Designing a minibinder against a CpXC domain-containing protein

The binder covered a surface of strands, neighbouring helices and loops on a CpXC domain-containing protein from Lachnospiraceae. Hydrophobic and aromatic side chains formed its middle, with polar and charged groups around them. All structures and outcomes here were computed, with no measured affinities behind them.

Target sequence: MSKHHIEKVTCPSCHHEGDFEVWDSINTVLNPEMKEKVLNQSIFLYTCPNCGETFRLNYPTLYHQMEDLVMIYLVPESEVEKTYEMFYGENALADYRTEKYLNRIVTSANQLIEKIKIFDAGKDGRIN

Starting binder, 64 residues: ELAKLLEKLAEAEDMDPEEQFKLFKKFNKIFVKELEKNGGKDPEILEKYEKFHLLMMKFIRKIQ

Modelled complex:
């Protein structure tokens, strides 16, 4: 099940306090509509209900393309090395890995979208 | 078994980080065995794997 919550945000232009939906995880089987919203980046966009201006609000999220056994971690750059160490470090999860899952770590929405598109193109044999 | 480990991890706010990490490793060991056996056809264990990763992302932020 995709997990999400509401955070309060303050519009930088008009200072109106509004609600923003933050997606802690996205599961493409349980919420098939969410893949398009990731690809068009709308999950990272906030539109102020008072003044109508749109702002980008990035946040960490776990993208799970469950039908294809793909797990992509969107994390801040400060967390990349520790996240990598937990998966691939000497005393880490790597001792019990499976080749059935594709696990990737990215630090921006553009990288997330790029990985999804590369994976999907490789499924069809269009990209080597 | 996976469900019990997830409950322990969700309740582990005050647990020593080394003990928490042992639980993460135990979960992953069991998950890999189950995944290899069922070929990725059991959505319940895949959803538990997602929850495991959410908990691990929180753990990584906590130990920063």
């Amino acid at each position: 099940m995709s997990k999400h919550h509401i955070e309060k945000v303050t519009c930088p232009s008009c200072h109106h306090e509004g609600d923003f939906e933050v997606w802690d995880s996205i599961n493409t089987v349980l919420n098939p509509e969410m893949k398009e919203k990731v690809l068009n980046q709308s999950i990272f966009l906030y539109t102020c209900p008072n003044c109508g201006e749109t702002f980008r609000l990035n946040y960490p999220t776990l993208y799970h393309q469950m039908e294809d056994l793909v797990m992509i971690y969107l994390v801040p750059e400060s967390e990349v090395e520790k996240t990598y160490e937990m998966f691939y470090g000497e005393n880490a999860l790597a001792d019990y890995r499976t080749e059935k899952y594709l696990n990737r770590i990215v630090t921006s929405a553009n990288q997330l979208i790029e990985k999804i598109k590369i994976f999907d193109a490789g499924k069809d044999g269009r990209i080597n | 078994e996976l469900a019990k480990l997830l409950e322990k991890l969700a309740e582990a706010e005050d647990m020593d980080p080394e003990e928490q990490f042992k639980l993460f490793k135990k979960f992953n060991k069991i998950f890999v065995k189950e995944l290899e056996k069922n070929g990725g056809k059991d959505p319940e264990i895949l959803e538990k794997y997602e929850k495991f990763h959410l908990l691990m992302m929180k753990f990584i932020r906590k130990i920063q």

The binder met this surface through helices 2 and 3. Each trial altered the working design, meaning the best so far, and only improvements were carried forward.

Trial 1 made H53->M in helix 3, where histidine touched target L62, M71, Y73 and F87 and hydrogen-bonded to Y73. The prediction was a probably neutral change. Methionine kept all four neighbours without that bond, suggesting that packing mattered more here.

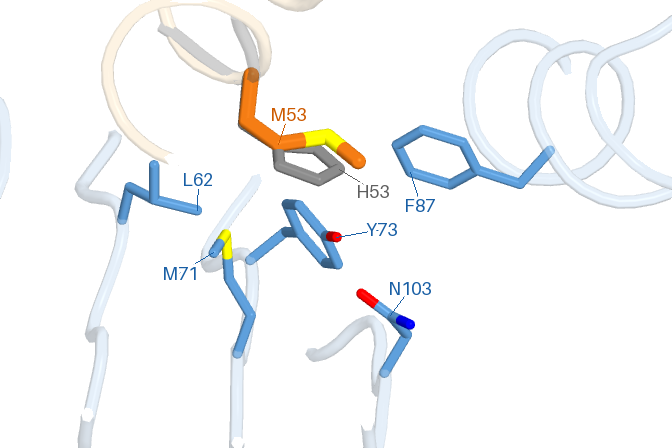
H53->M, with the old side chain gray, the new orange, and target residues including L62, M71, Y73 and F87 blue. Throughout, dashed lines are the polar contacts of just the one model drawn; the discussion ignores those that don't recur across predictions.

Trial 2 made M56->I in helix 3, where methionine lay against target M86, F87 and L93. With this substitution, the modelled complex was tighter, and it became the working design. Isoleucine kept M86 and F87 and exchanged L93 for Y73. Its stiffer, branched side chain may have fitted this hydrophobic patch better.

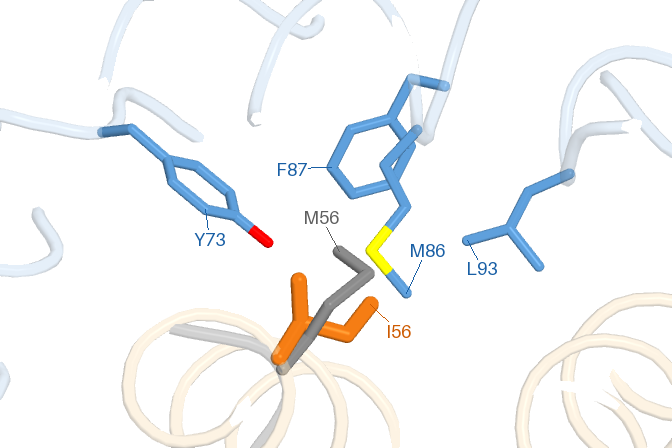
M56->I beside target Y73, M86, F87 and L93.

Trial 3 made L54->Y in helix 3, where leucine touched target K3, D24, S25 and L62. Predicted recognition was poorer than in the working design. Tyrosine retained only K3 and D24, perhaps because its ring could not settle as closely against the strands.

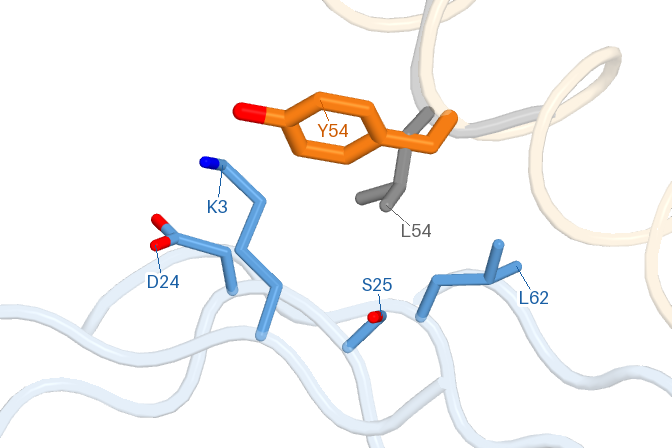
L54->Y beside target K3, D24, S25 and L62.

Trial 4 combined Y49->I and H53->M in helix 3 with Q64->N at the binder's end. Tyrosine had touched target M71 and Y101, histidine had bonded to target Y73, and glutamine had grazed target K82. Introducing the three raised predicted affinity, and all entered the working design. Isoleucine only brushed M71, methionine lay against M71, Y73 and F87, and asparagine touched target E79 and hydrogen-bonded to the backbone of target S78. That bond may have helped, but no substitution could be credited individually.

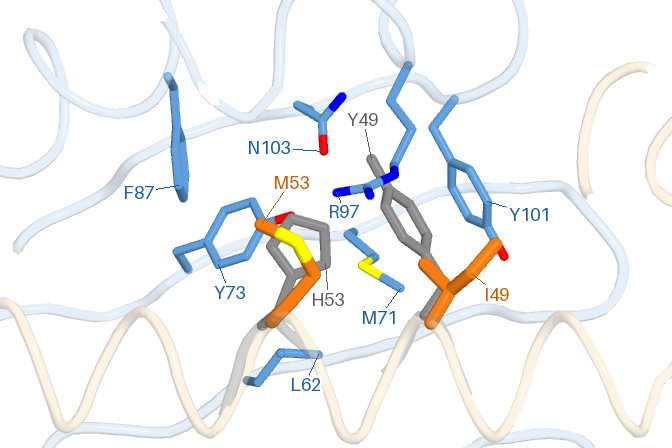
H53->M and Y49->I beside target M71, Y73, F87 and Y101.

Trial 5 made F24->L in helix 2, at a position without lasting target contact. So edited, the binder was expected to bind less strongly. Leucine reached target L93, but binder L35 lost target K100 and Y101. The phenylalanine may have helped to position helix 2.

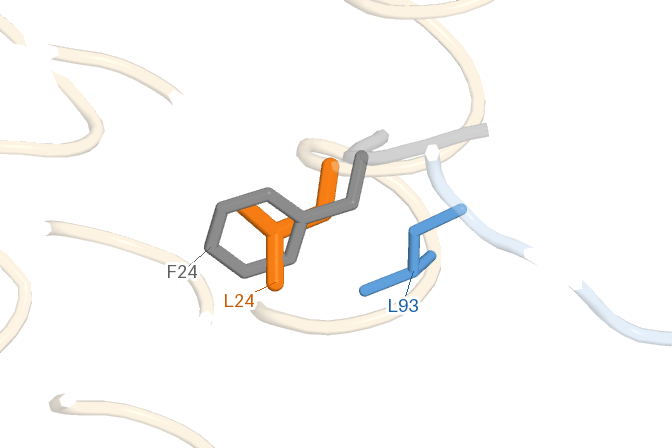
F24->L beside target L93.

Trial 6 combined F24->M and L35->F in helix 2 with K51->Q in helix 3. Only the leucine had steadily touched the target, at K100 and Y101. The prediction was probably a far worse binder. The new phenylalanine kept both neighbours and methionine reached target L93, while binder L54 lost target L62. These modest shifts did not explain so large a decline.

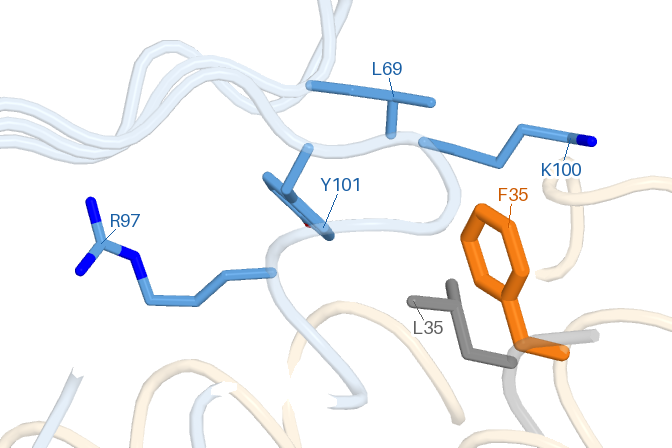
L35->F beside target L69, R97, K100 and Y101.

Trial 7 combined L5->M in helix 1, off the interface, with L35->F and L54->V, whose leucines lay at target K100 and Y101 and on the strands, respectively. With these introduced, the modelled complex was much weaker. Phenylalanine shifted to target Y96, and valine lost target S25 and L62. Poorer fit at either site could have contributed.

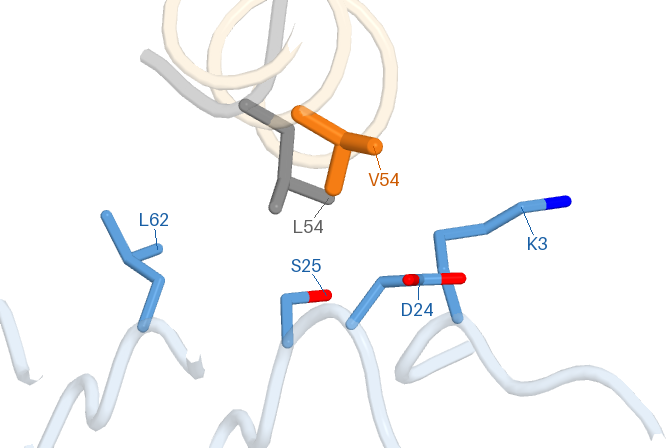
L54->V beside target K3, D24, S25 and L62.

Trial 8 made K51->Q alone, replacing a lysine with no persistent target partner. Predicted recognition about equalled that of the working design. Glutamine also found no partner, which suggested that the helix 2 substitutions had caused the decline in trial 6.

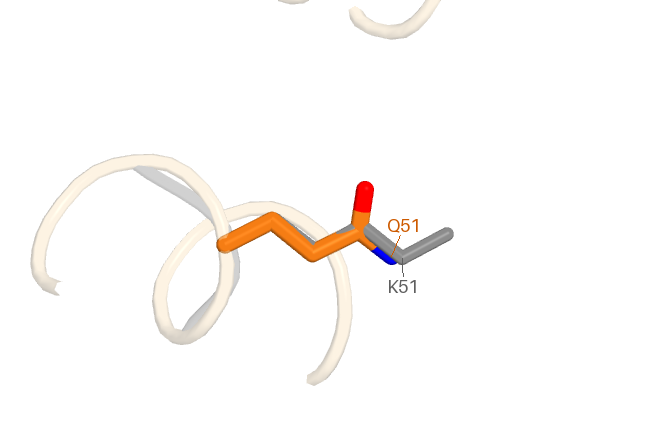
K51->Q, with no target residue near enough to draw.

Trial 9 combined I49->N, E50->K and I56->V in helix 3. The isoleucines had grazed target M71 and touched target L93, respectively, while glutamate hydrogen-bonded to target S25, N27 and H64. Introducing the set greatly lowered predicted affinity. The binder could not be placed reliably, so its new contacts were unknown; reversing the charge at a polar site was one plausible cause.

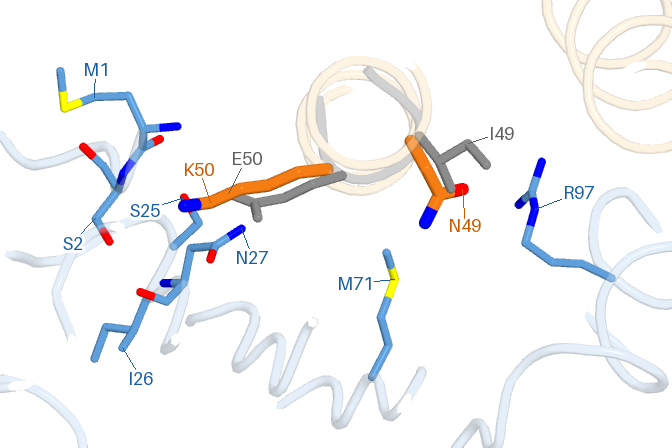
E50->K and I49->N, overlaid on the earlier pose, beside target S25, N27, M71 and R97.

Trial 10 combined E50->Q, M57->L and R61->W in helix 3. Glutamate had held its three hydrogen-bond partners, methionine had touched target L62 and Y73, and arginine had formed a salt bridge with target E79. This variant was expected to bind much less strongly. Glutamine kept all three partners, leucine added target F87, and tryptophan bonded to target T83 but gave up the salt bridge. Losing either charge may have outweighed the added contacts.

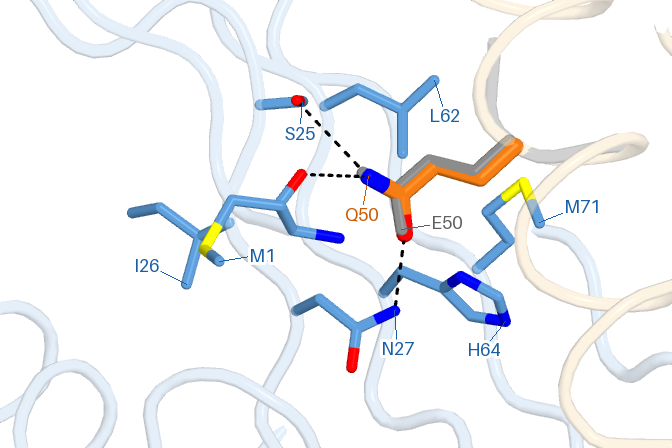
E50->Q beside target M1, S25, N27 and H64.

Trial 11 made F21->L in helix 2, where phenylalanine rested on target M86. It was computed to be a probably neutral change. Leucine kept that contact, so the aromatic ring seemed dispensable.

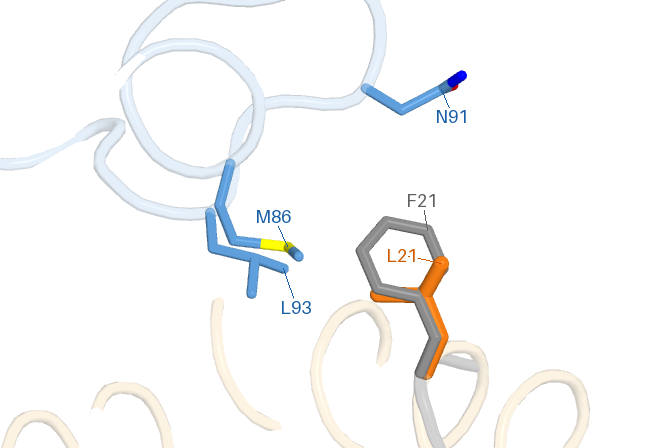
F21->L beside target M86, N91 and L93.

Trial 12 made K25->N in helix 2, where lysine touched target N91. With asparagine there, the modelled complex was weaker. It only skimmed target N91 and L93, and binder L35 lost target K100 and Y101. Asparagine suits helices poorly and may have unsettled this one.

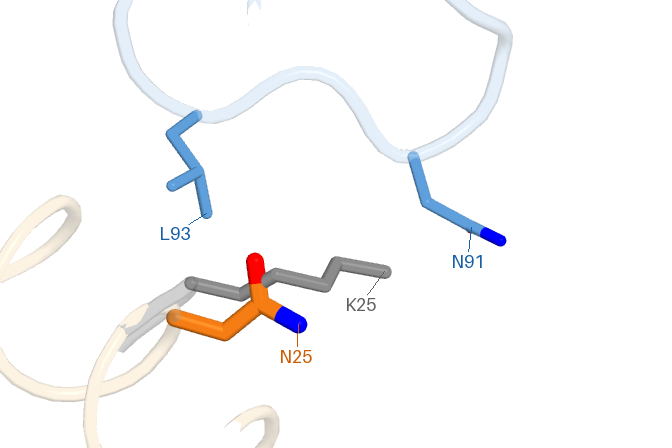
K25->N beside target N91 and L93.

Trial 13 combined L35->Y, E50->Q and L54->V, replacing the leucine at target K100 and Y101, the hydrogen-bonding glutamate, and the leucine on the strands. Predicted recognition was far poorer than in the working design. No dependable bound arrangement emerged, and the effects of the three could not be separated.

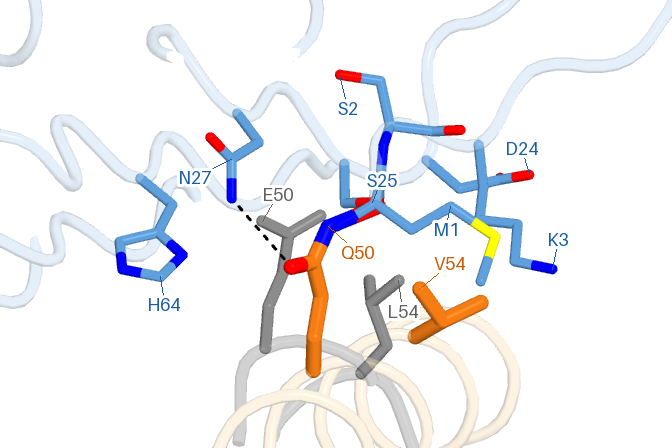
E50->Q and L54->V beside target K3, D24, S25, N27 and H64.

Trial 14 combined L46->A, E47->R and M53->R in helix 3. On the target, leucine had touched M66, L69 and Y101, glutamate L30 and M66, and methionine M71, Y73 and F87. Introducing them sharply lowered predicted affinity. Alanine kept only M66 and binder R47 only L30, although binder R53 gained hydrogen bonds and a salt bridge to target E99. Lost packing, or a charge among hydrophobic groups, may have cost more than those bonds returned.

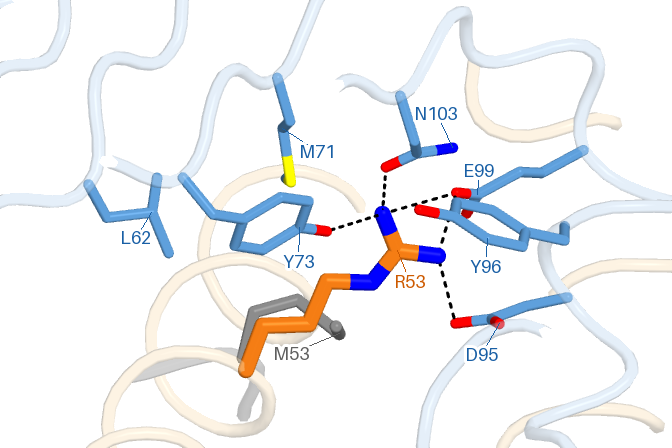
M53->R beside target M71, Y73, Y96, E99 and N103.

Trial 15 combined K25->Y, L35->F and E50->L. On the target, lysine had touched N91, leucine K100 and Y101, and glutamate S25, N27 and H64. The edited binder was expected to bind far less strongly, and its placement was uncertain. A leucine side chain could not supply glutamate's hydrogen bonds, though the two new rings might also have interfered.

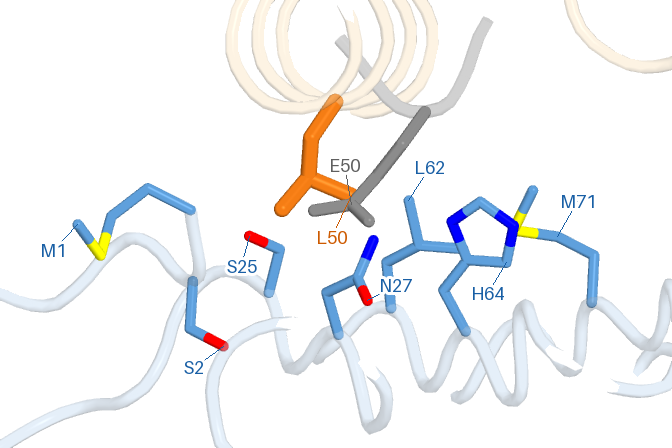
E50->L beside target S25, N27, L62 and H64.

Trial 16 made E50->K alone, replacing the glutamate bonded to target S25, N27 and H64. The prediction was probably a much worse binder, and no trustworthy complex was obtained. This substitution sufficed for a large loss, likely because lysine's positive side chain could not accept hydrogen bonds as the carboxylate had.

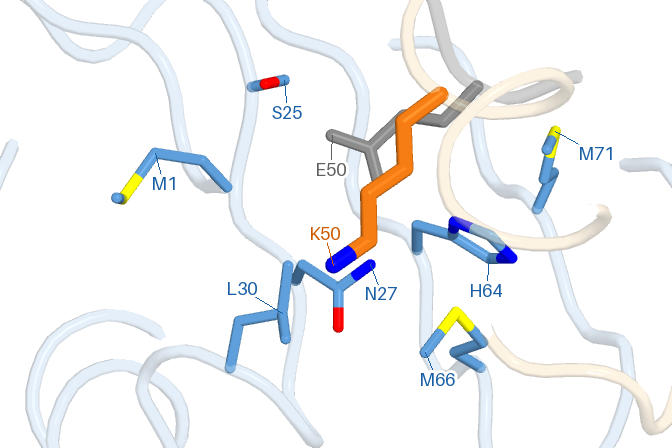
E50->K, overlaid on the earlier pose, beside target S25, N27 and H64.

Trial 17 made K25->T, again replacing the lysine against target N91. Predicted recognition roughly matched that of the working design. Threonine grazed target N91 and L93 just as asparagine had, and is also a weak helix former, so neither local contacts nor helix preference fully explained their different outcomes.

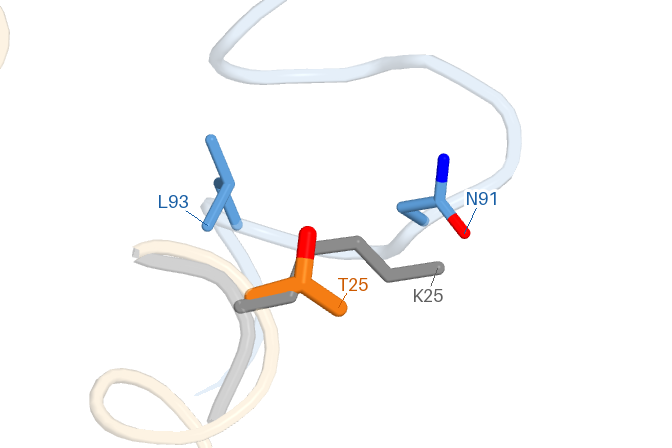
K25->T beside target N91 and L93.

Trial 18 combined K25->H with I60->T and I63->Q, both late in helix 3. Lysine had touched target N91, both isoleucines target K82, and binder I60 also target T83 and M86. With these introduced, the modelled complex was far weaker. Histidine moved to target L93, while threonine and glutamine touched only K82. Losing hydrophobic cover over T83 and M86 plausibly contributed.

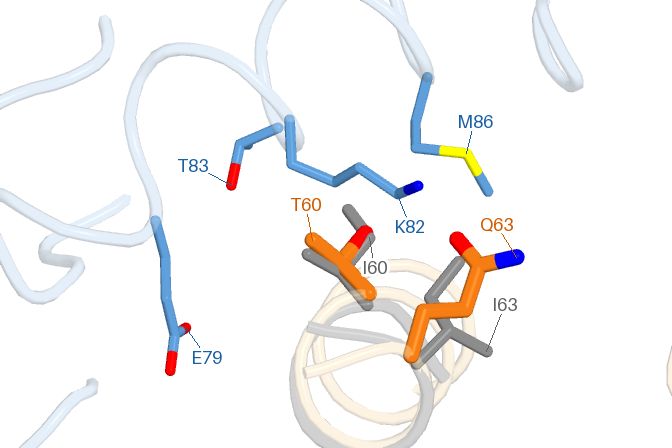
I60->T and I63->Q beside target E79, K82, T83 and M86.

The best design overall came from trial 4. It carried Y49->I, H53->M, M56->I and Q64->N and was predicted to bind better than the start.

Final sequence: ELAKLLEKLAEAEDMDPEEQFKLFKKFNKIFVKELEKNGGKDPEILEKIEKFMLLIMKFIRKIN

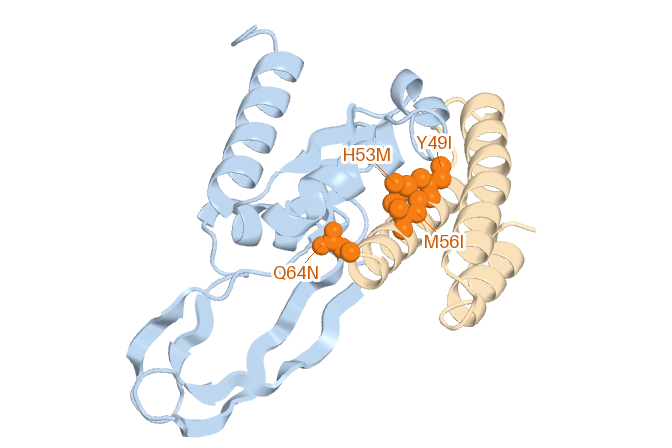
The final complex, with the target pale blue, the binder pale orange, and side chains differing from the start as orange spheres.

The predictions favored an interface carried mainly by binder helix 3, with glutamate at 50 facing target S25, N27 and H64, leucine at 54 on the strands, and isoleucine at 56 by the hydrophobic patch. Position 53 accepted histidine or methionine. Combined substitutions gave less certain support for leucines at 35 and 46, isoleucines at 49, 60 and 63, arginine at 61 opposite target E79, and asparagine at 64. Leucine at 21, threonine at 25 and glutamine at 51 were tolerated.

The predictions argued most clearly against lysine at binder position 50, and also against tyrosine at 54, leucine at 24 and asparagine at 25. Aromatic residues at 35, uncharged ones at 50, arginine at 53 and valine at 54 appeared only in combinations that fared far worse, and so warranted caution.